# Side-chain requirements of a minibinder for biotin carboxyl carrier protein

A surface of strands and loops poses a mixed chemical problem. Its nonpolar side chains favor burial, while its backbone and polar groups need hydrogen-bond partners to replace any water that a binder displaces. Here the surface belongs to the biotin carboxyl carrier protein of acetyl-CoA carboxylase from Alphaproteobacteria, and the binder is a helical protein of 85 residues.

Target sequence: MAKKPLDEIEIIRELSAIINEESLHEIEIEKEGTRIRVQNQSSHINNIAQAQLQPTIIPNNPHSNQDTETVPEINKSETSPKKFVKSPMVGTCYLSPEPGSKPFIQVGSKINKGDPIIIIEAMKTFNTIPSTESGTVKNILVSDGQPIEFGEDIIEVE

Starting binder: SNYNLSPALREAIEDFQLFLEVNLDLFFRRGVSEREMRAEMDANVEQFWRMLEREGLAPGFTRAEHLQLFDEFFRRWLAERRARQ

A model of the two together, with the target as the first chain:
Amino acid sequence: MAKKPLDEIEIIRELSAIINEESLHEIEIEKEGTRIRVQNQSSHINNIAQAQLQPTIIPNNPHSNQDTETVPEINKSETSPKKFVKSPMVGTCYLSPEPGSKPFIQVGSKINKGDPIIIIEAMKTFNTIPSTESGTVKNILVSDGQPIEFGEDIIEVE
Amino acid sequence: SNYNLSPALREAIEDFQLFLEVNLDLFFRRGVSEREMRAEMDANVEQFWRMLEREGLAPGFTRAEHLQLFDEFFRRWLAERRARQ
Repeated sequence: MAKKPLDEIEIIRELSAIINEESLHEIEIEKEGTRIRVQNQSSHINNIAQAQLQPTIIPNNPHSNQDTETVPEINKSETSPKKFVKSPMVGTCYLSPEPGSKPFIQVGSKINKGDPIIIIEAMKTFNTIPSTESGTVKNILVSDGQPIEFGEDIIEVE
Repeated sequence: SNYNLSPALREAIEDFQLFLEVNLDLFFRRGVSEREMRAEMDANVEQFWRMLEREGLAPGFTRAEHLQLFDEFFRRWLAERRARQ
């Protein structure tokens, strides 16, 4: 035992083989403070929790669905991995540094990690929120005056 | 400091430290007192800890270690800024 701590990659391969052979969803081993977890396909517990309430994204709301032929899913045929900047705090968000001034960013803006993207106001202070990603702003997912939670997506960056 | 951080936890901490640093720099430039800057940071650090717990990102990383890590961060940040004056 314990003569070769470099075998972690080999352990991962063995665990992957076991998952495939036994049709398991996940296997985890912990040894001497090292934890290795391997998951297969992520057929999540979330799917089970949704079983009662099929995602009734009721696409058959004919009253609300005006443009059924305009299915823009084709627009995303070539999607890169999505990157999101998440809120580091709770509060009220504002897209501009002051009322009436230009927003920090807009869709199409090129930003660097550390650049200000929004303000979040809490009871006592206004906090400038830096981007955690570099790239081009693809989507802005929050609006002026919107309450925002910790970890909520603020922008999508590509 | 000798923290055993998973890559995901390390990245989350670094991103959060970036947020803290940006705002601490603004407060420092505006002349906000050390006590008030520390209090603002501590409140945000508490919320960050709760997020780490909720997401399961901190196995084996204790609350005490979390608080110590950010105490060291604040002291280092403040010393660096005072040295630039």

All structures and binding effects come from computation, not measurement. Each step edits the template, meaning the best design so far, and is compared with it.

## Helices 1 and 2 against the strands and loops

In step 1, under F19→W/N23→Q, predicted affinity falls sharply. On the template's helix 1, F19 lies against target P88, M89, N127, I129 and P130, while N23 meets target N127 and T128 and hydrogen-bonds to the T128 backbone. The variant has no reliable pose. Both replacements are larger and may disturb a close fit, but their effects cannot be separated.

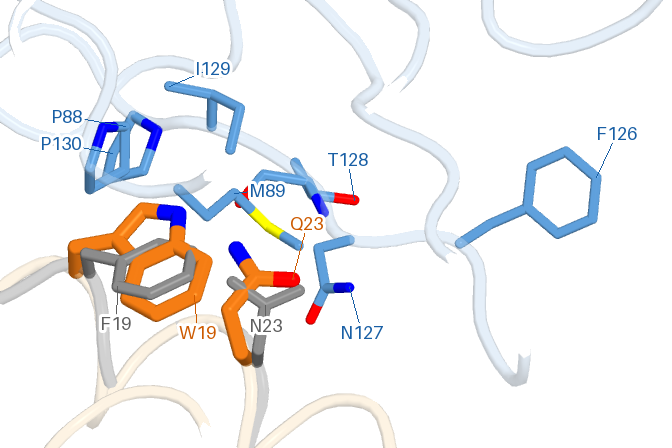
F19→W/N23→Q on the template's pose near target P88, M89 and F126 to P130, with old side chains gray, new ones orange and target residues blue. Dashes in these pictures mark polar contacts in a single prediction; the discussion ignores those that don't recur across predictions.

The N23→Y/F48→Q variant of step 2 is predicted to bind far worse than the template. It cannot be placed with confidence. Tyrosine probably cannot reproduce the short amide's bond to target T128, and glutamine puts a polar group where F48, on helix 2, meets target F150. Either change could be responsible.

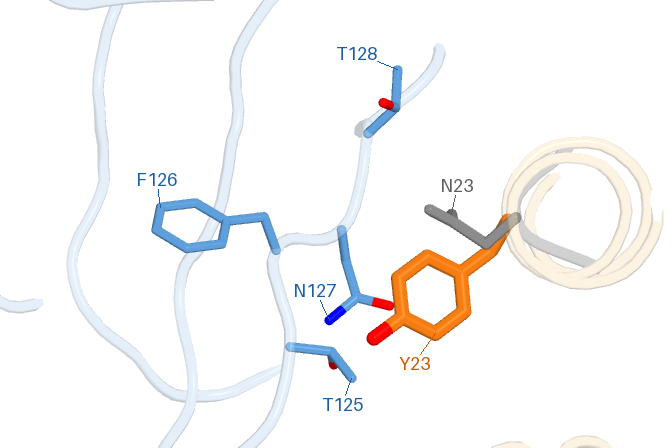
N23→Y on the template's pose, beside target T125 to T128.

Given F48→I in step 3, the model expects greatly diminished binding. This edit alone leaves the binding mode uncertain, so hydrophobicity seems insufficient opposite target F150. Isoleucine branches near the backbone and may lack the reach or shape to replace the ring.

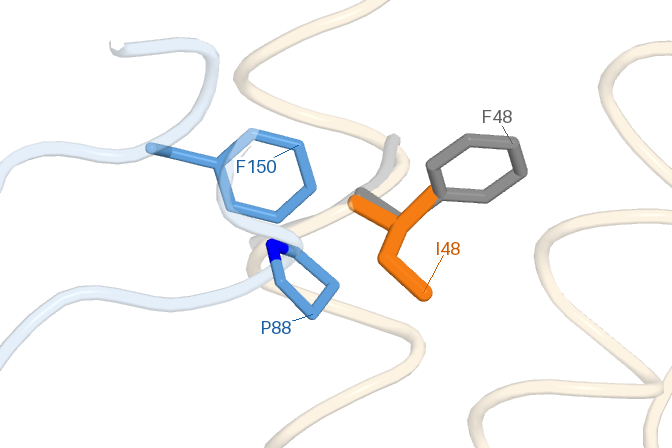
F48→I on the template's pose, with target P88 and F150.

For step 4, the model suggests that L18→D/F48→L leaves affinity much lower than before. Binder L18 rests against target K113, G114 and P130, and the variant finds no dependable pose. Despite the nearby lysine, aspartate may be costly to bury here, although the loss of the binder's F48 ring confounds that reading.

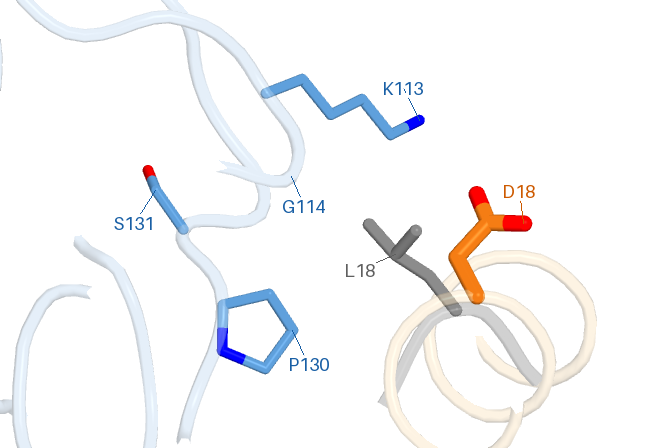
L18→D on the template's pose, near target K113, G114, P130 and S131.

In step 5, F19→I/R54→H yields a binder expected to grip the target far less firmly. No convincing complex emerges. Binder R54 only grazes target F150, so losing the broad contact of F19 is the likelier cause, though this step does not isolate it.

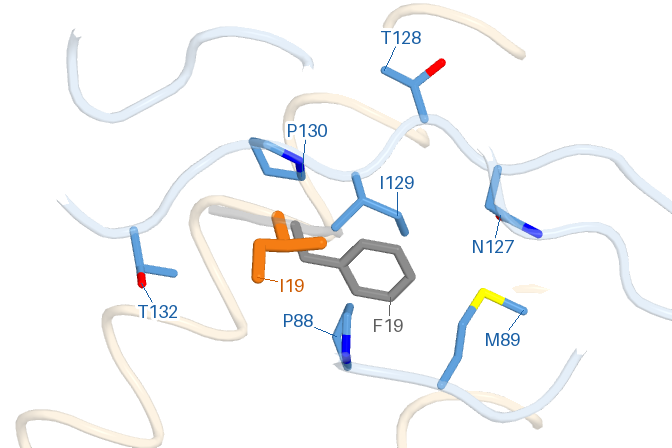
F19→I on the template's pose, among target P88, M89 and N127 to P130.

Under L18→V in step 6, computed affinity drops steeply. Valine stays nonpolar but is a carbon shorter, and the pose is again unresolved. The patch formed by target K113, G114 and P130 plausibly requires the reach of leucine.

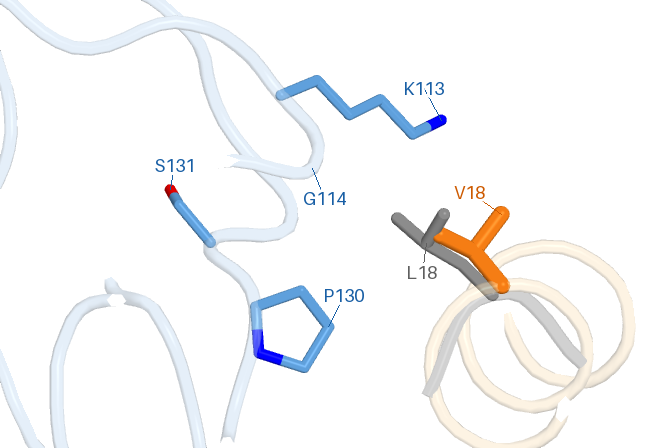
L18→V on the template's pose, facing target K113, G114, P130 and S131.

Step 7 sets the F19→Y variant against the template, and its modelled binding is far worse. One added hydroxyl leaves the binder without a trustworthy placement. The largely nonpolar site between target P88 and P130 may offer that group neither room nor a partner. The starting design remains the template.

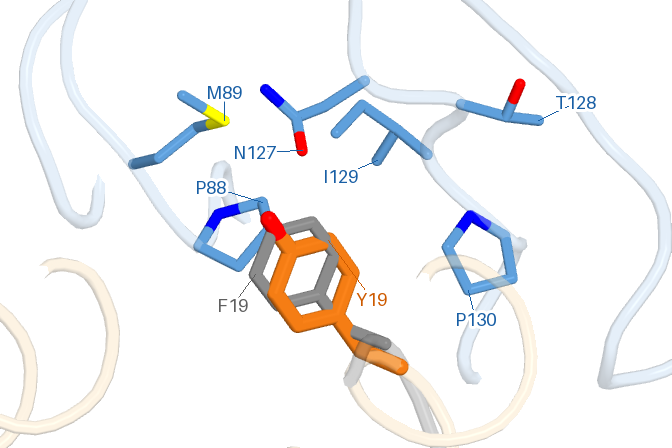
F19→Y on the template's pose, with target P88, M89 and N127 to P130.

## The target strand around F126

Given F27→R in step 8, the model expects improved binding. Binder F27, on helix 1, only brushes target T125, whereas arginine hydrogen-bonds to the backbone of target F126 in a shifted pose. A long, flexible donor appears to suit this accessible backbone better than a ring with little to rest on. R27 is carried forward.

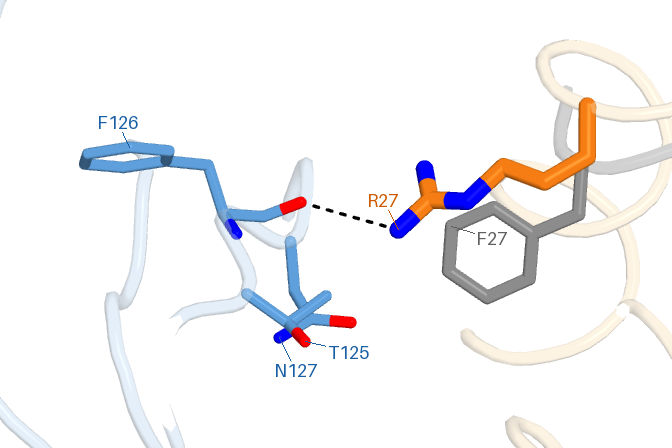
F27→R beside target T125, F126 and N127.

In step 9, the model suggests that N23→Y/N44→H leaves affinity far below that of the new template. The edits remove the amide bonded to target T128 and alter binder N44, which lightly touches target M89 and N127. No reliable pose results. The tyrosine shared with step 2 casts suspicion on position 23, although neither step tests it alone.

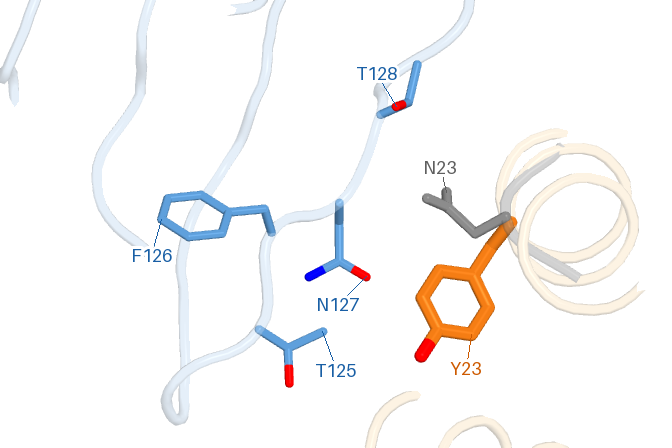
N23→Y overlaid on the template's pose, along target T125 to T128.

## The target's F150 loop and the interface margins

In step 10, F16→M/R81→A yields a binder predicted to hold the target more firmly. Binder F16 contacts target P88, while M16 meets target F150 as the pose shifts. Position 81, on helix 3, makes no lasting contact before or after. Flexible methionine may let helix 1 settle more favorably, but the gain belongs to the pair, and both edits enter the template.

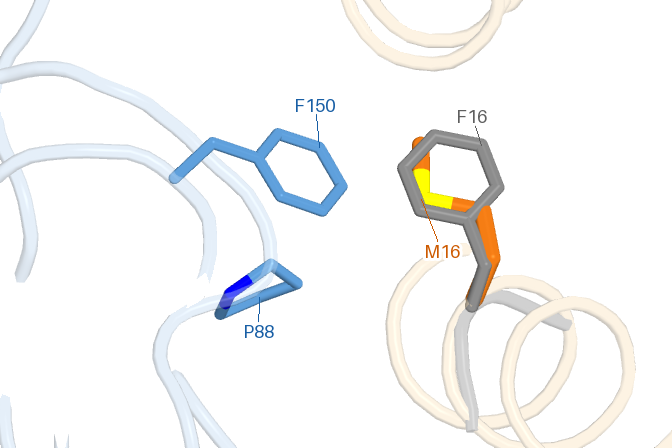
F16→M with target P88 and F150, the old binder overlaid on the new pose.

Under A39→E/M51→Y in step 11, predicted affinity moves upward. On helix 2, M51 touches target F150, and Y51 covers both F150 and G151 in an adjusted pose. A flat ring may fit well over glycine, which has no side chain to obstruct it. Binder position 39 has no persistent target contact in either form, yet an indirect contribution is possible. Both edits are kept.

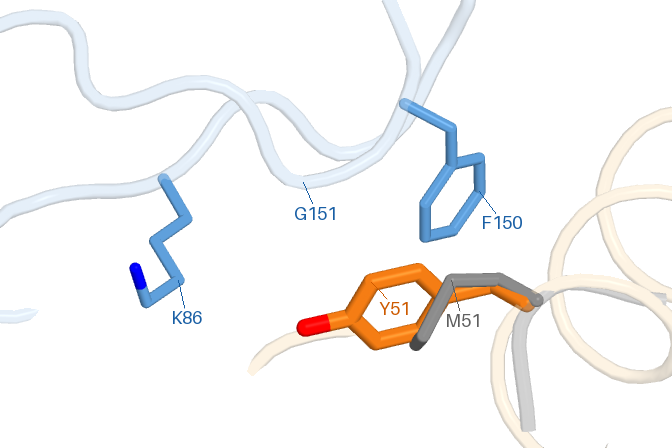
M51→Y near target K86, F150 and G151, with both binders in the new pose.

The N44→M/R50→H variant of step 12 is judged about equivalent to the template in computed binding. As the pose moves, binder position 44 trades glancing contacts with target M89 and F150 for one with N127. Binder H50 meets target H25, where R50 has no stable partner. This added contact brings no evident net benefit, and neither edit is retained.

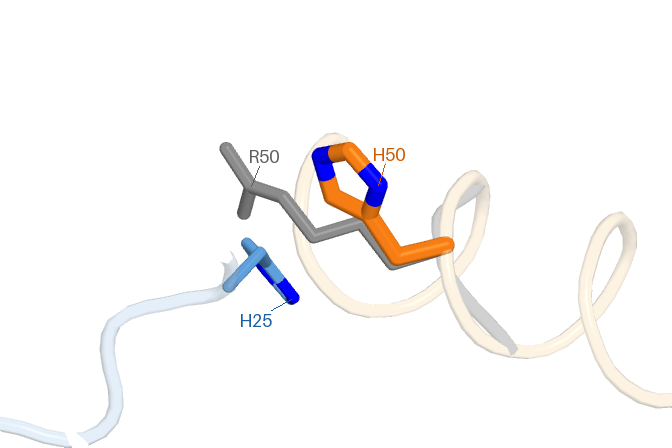
R50→H beside target H25, with both binders in the new pose.

Given F48→M in step 13, the model expects essentially unaltered binding. Methionine preserves the contact with target F150. The pose shifts, bringing binder M16 against target P88 and F150, and binder Q47 against target V90. A long, unbranched chain may replace the ring better than isoleucine does, though the template has also changed since step 3. F48 stays.

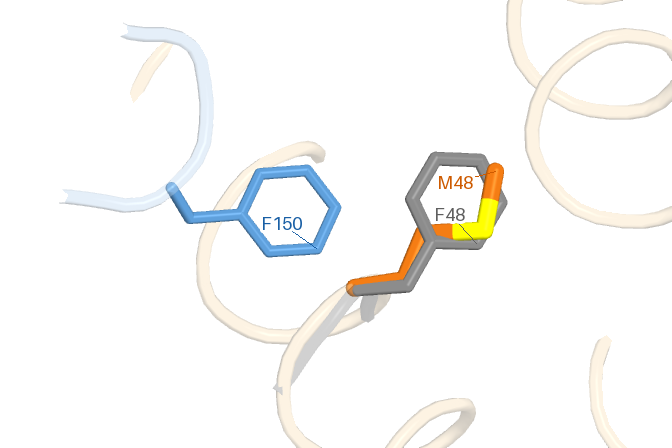
F48→M opposite target F150, with both binders in the new pose.

For step 14, the model suggests that E11→S/N23→S leaves affinity much lower than before. Binder E11 lies near the like-charged target E133, whereas S11 has no regular contact. S23 only skims target N127 and lacks the bond to T128. In the altered pose, binder V22 also loses target T128, while L18 gains target T132. The losses along the strand probably outweigh any relief of repulsion, and the template stands.

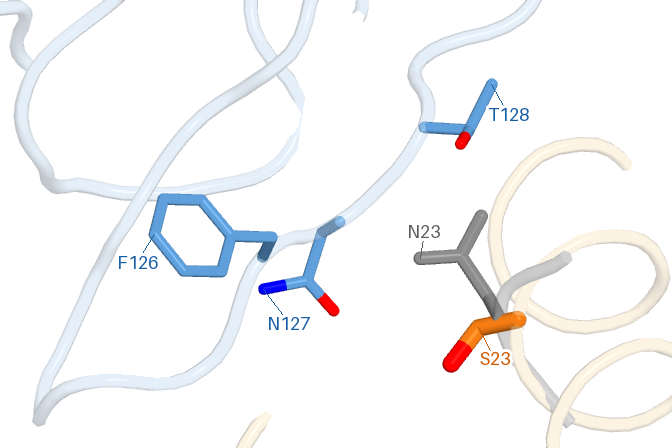
N23→S beside target F126, N127 and T128.

In step 15, E53→K yields a binder expected to grip about as firmly as the template. The pose shifts, but neither side chain at this helix 2 position engages the target consistently, which may explain why reversing the charge matters little. The edit is not adopted.

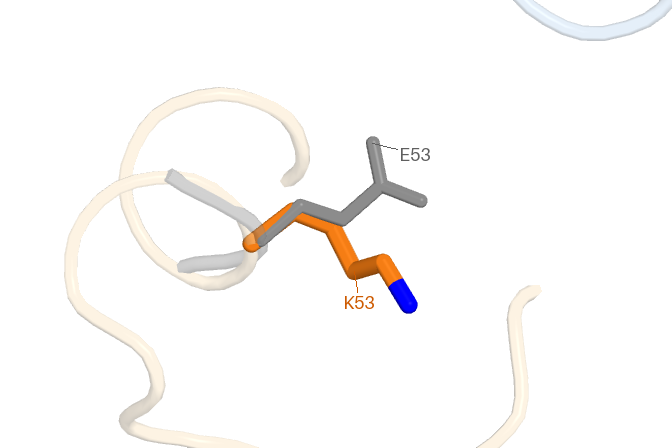
E53→K with both binders in the new pose and no target residue close enough to draw.

## The assembled interface

The best design is the template from step 11, carrying F16→M/F27→R/A39→E/M51→Y/R81→A. It is predicted to bind far better than the start, with a confidently modelled interface.

Final binder: SNYNLSPALREAIEDMQLFLEVNLDLRFRRGVSEREMREEMDANVEQFWRYLEREGLAPGFTRAEHLQLFDEFFRRWLAEARARQ

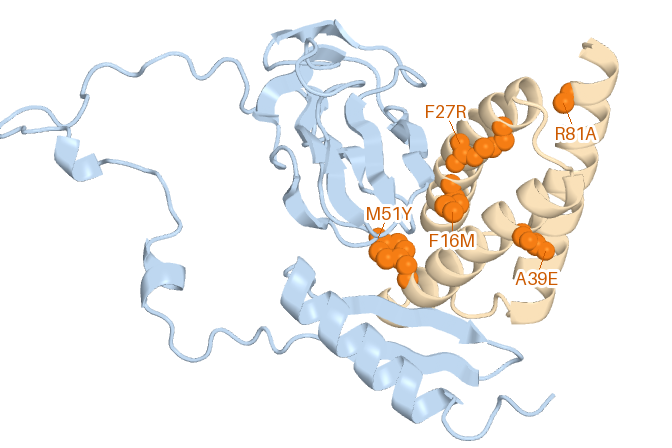
The final complex, with the target pale blue, the binder pale orange and side chains that differ from the start as orange spheres.

On binder helix 1, the predictions favor closely fitted nonpolar side chains around target P130: leucine at 18 and phenylalanine at 19, alongside V22, which is not varied. Beside them, they favor hydrogen bonds to the target strand, from asparagine at 23 to the T128 backbone and from arginine at 27 to N127 and the F126 backbone.

On helix 2, they favor enclosing target F150 with phenylalanine or methionine at 48 and, on the evidence of a paired edit, tyrosine at 51. Binder Q47 and R54 add hydrogen bonds to the backbones of target V90 and F150, respectively.

The predictions disfavor shortening L18, adding a hydroxyl to F19 and, at least in the starting design, placing isoleucine at 48. Every variant that replaces N23 also fares much worse, always in company with another edit. At these positions, chemical similarity alone is a poor guide to predicted fit.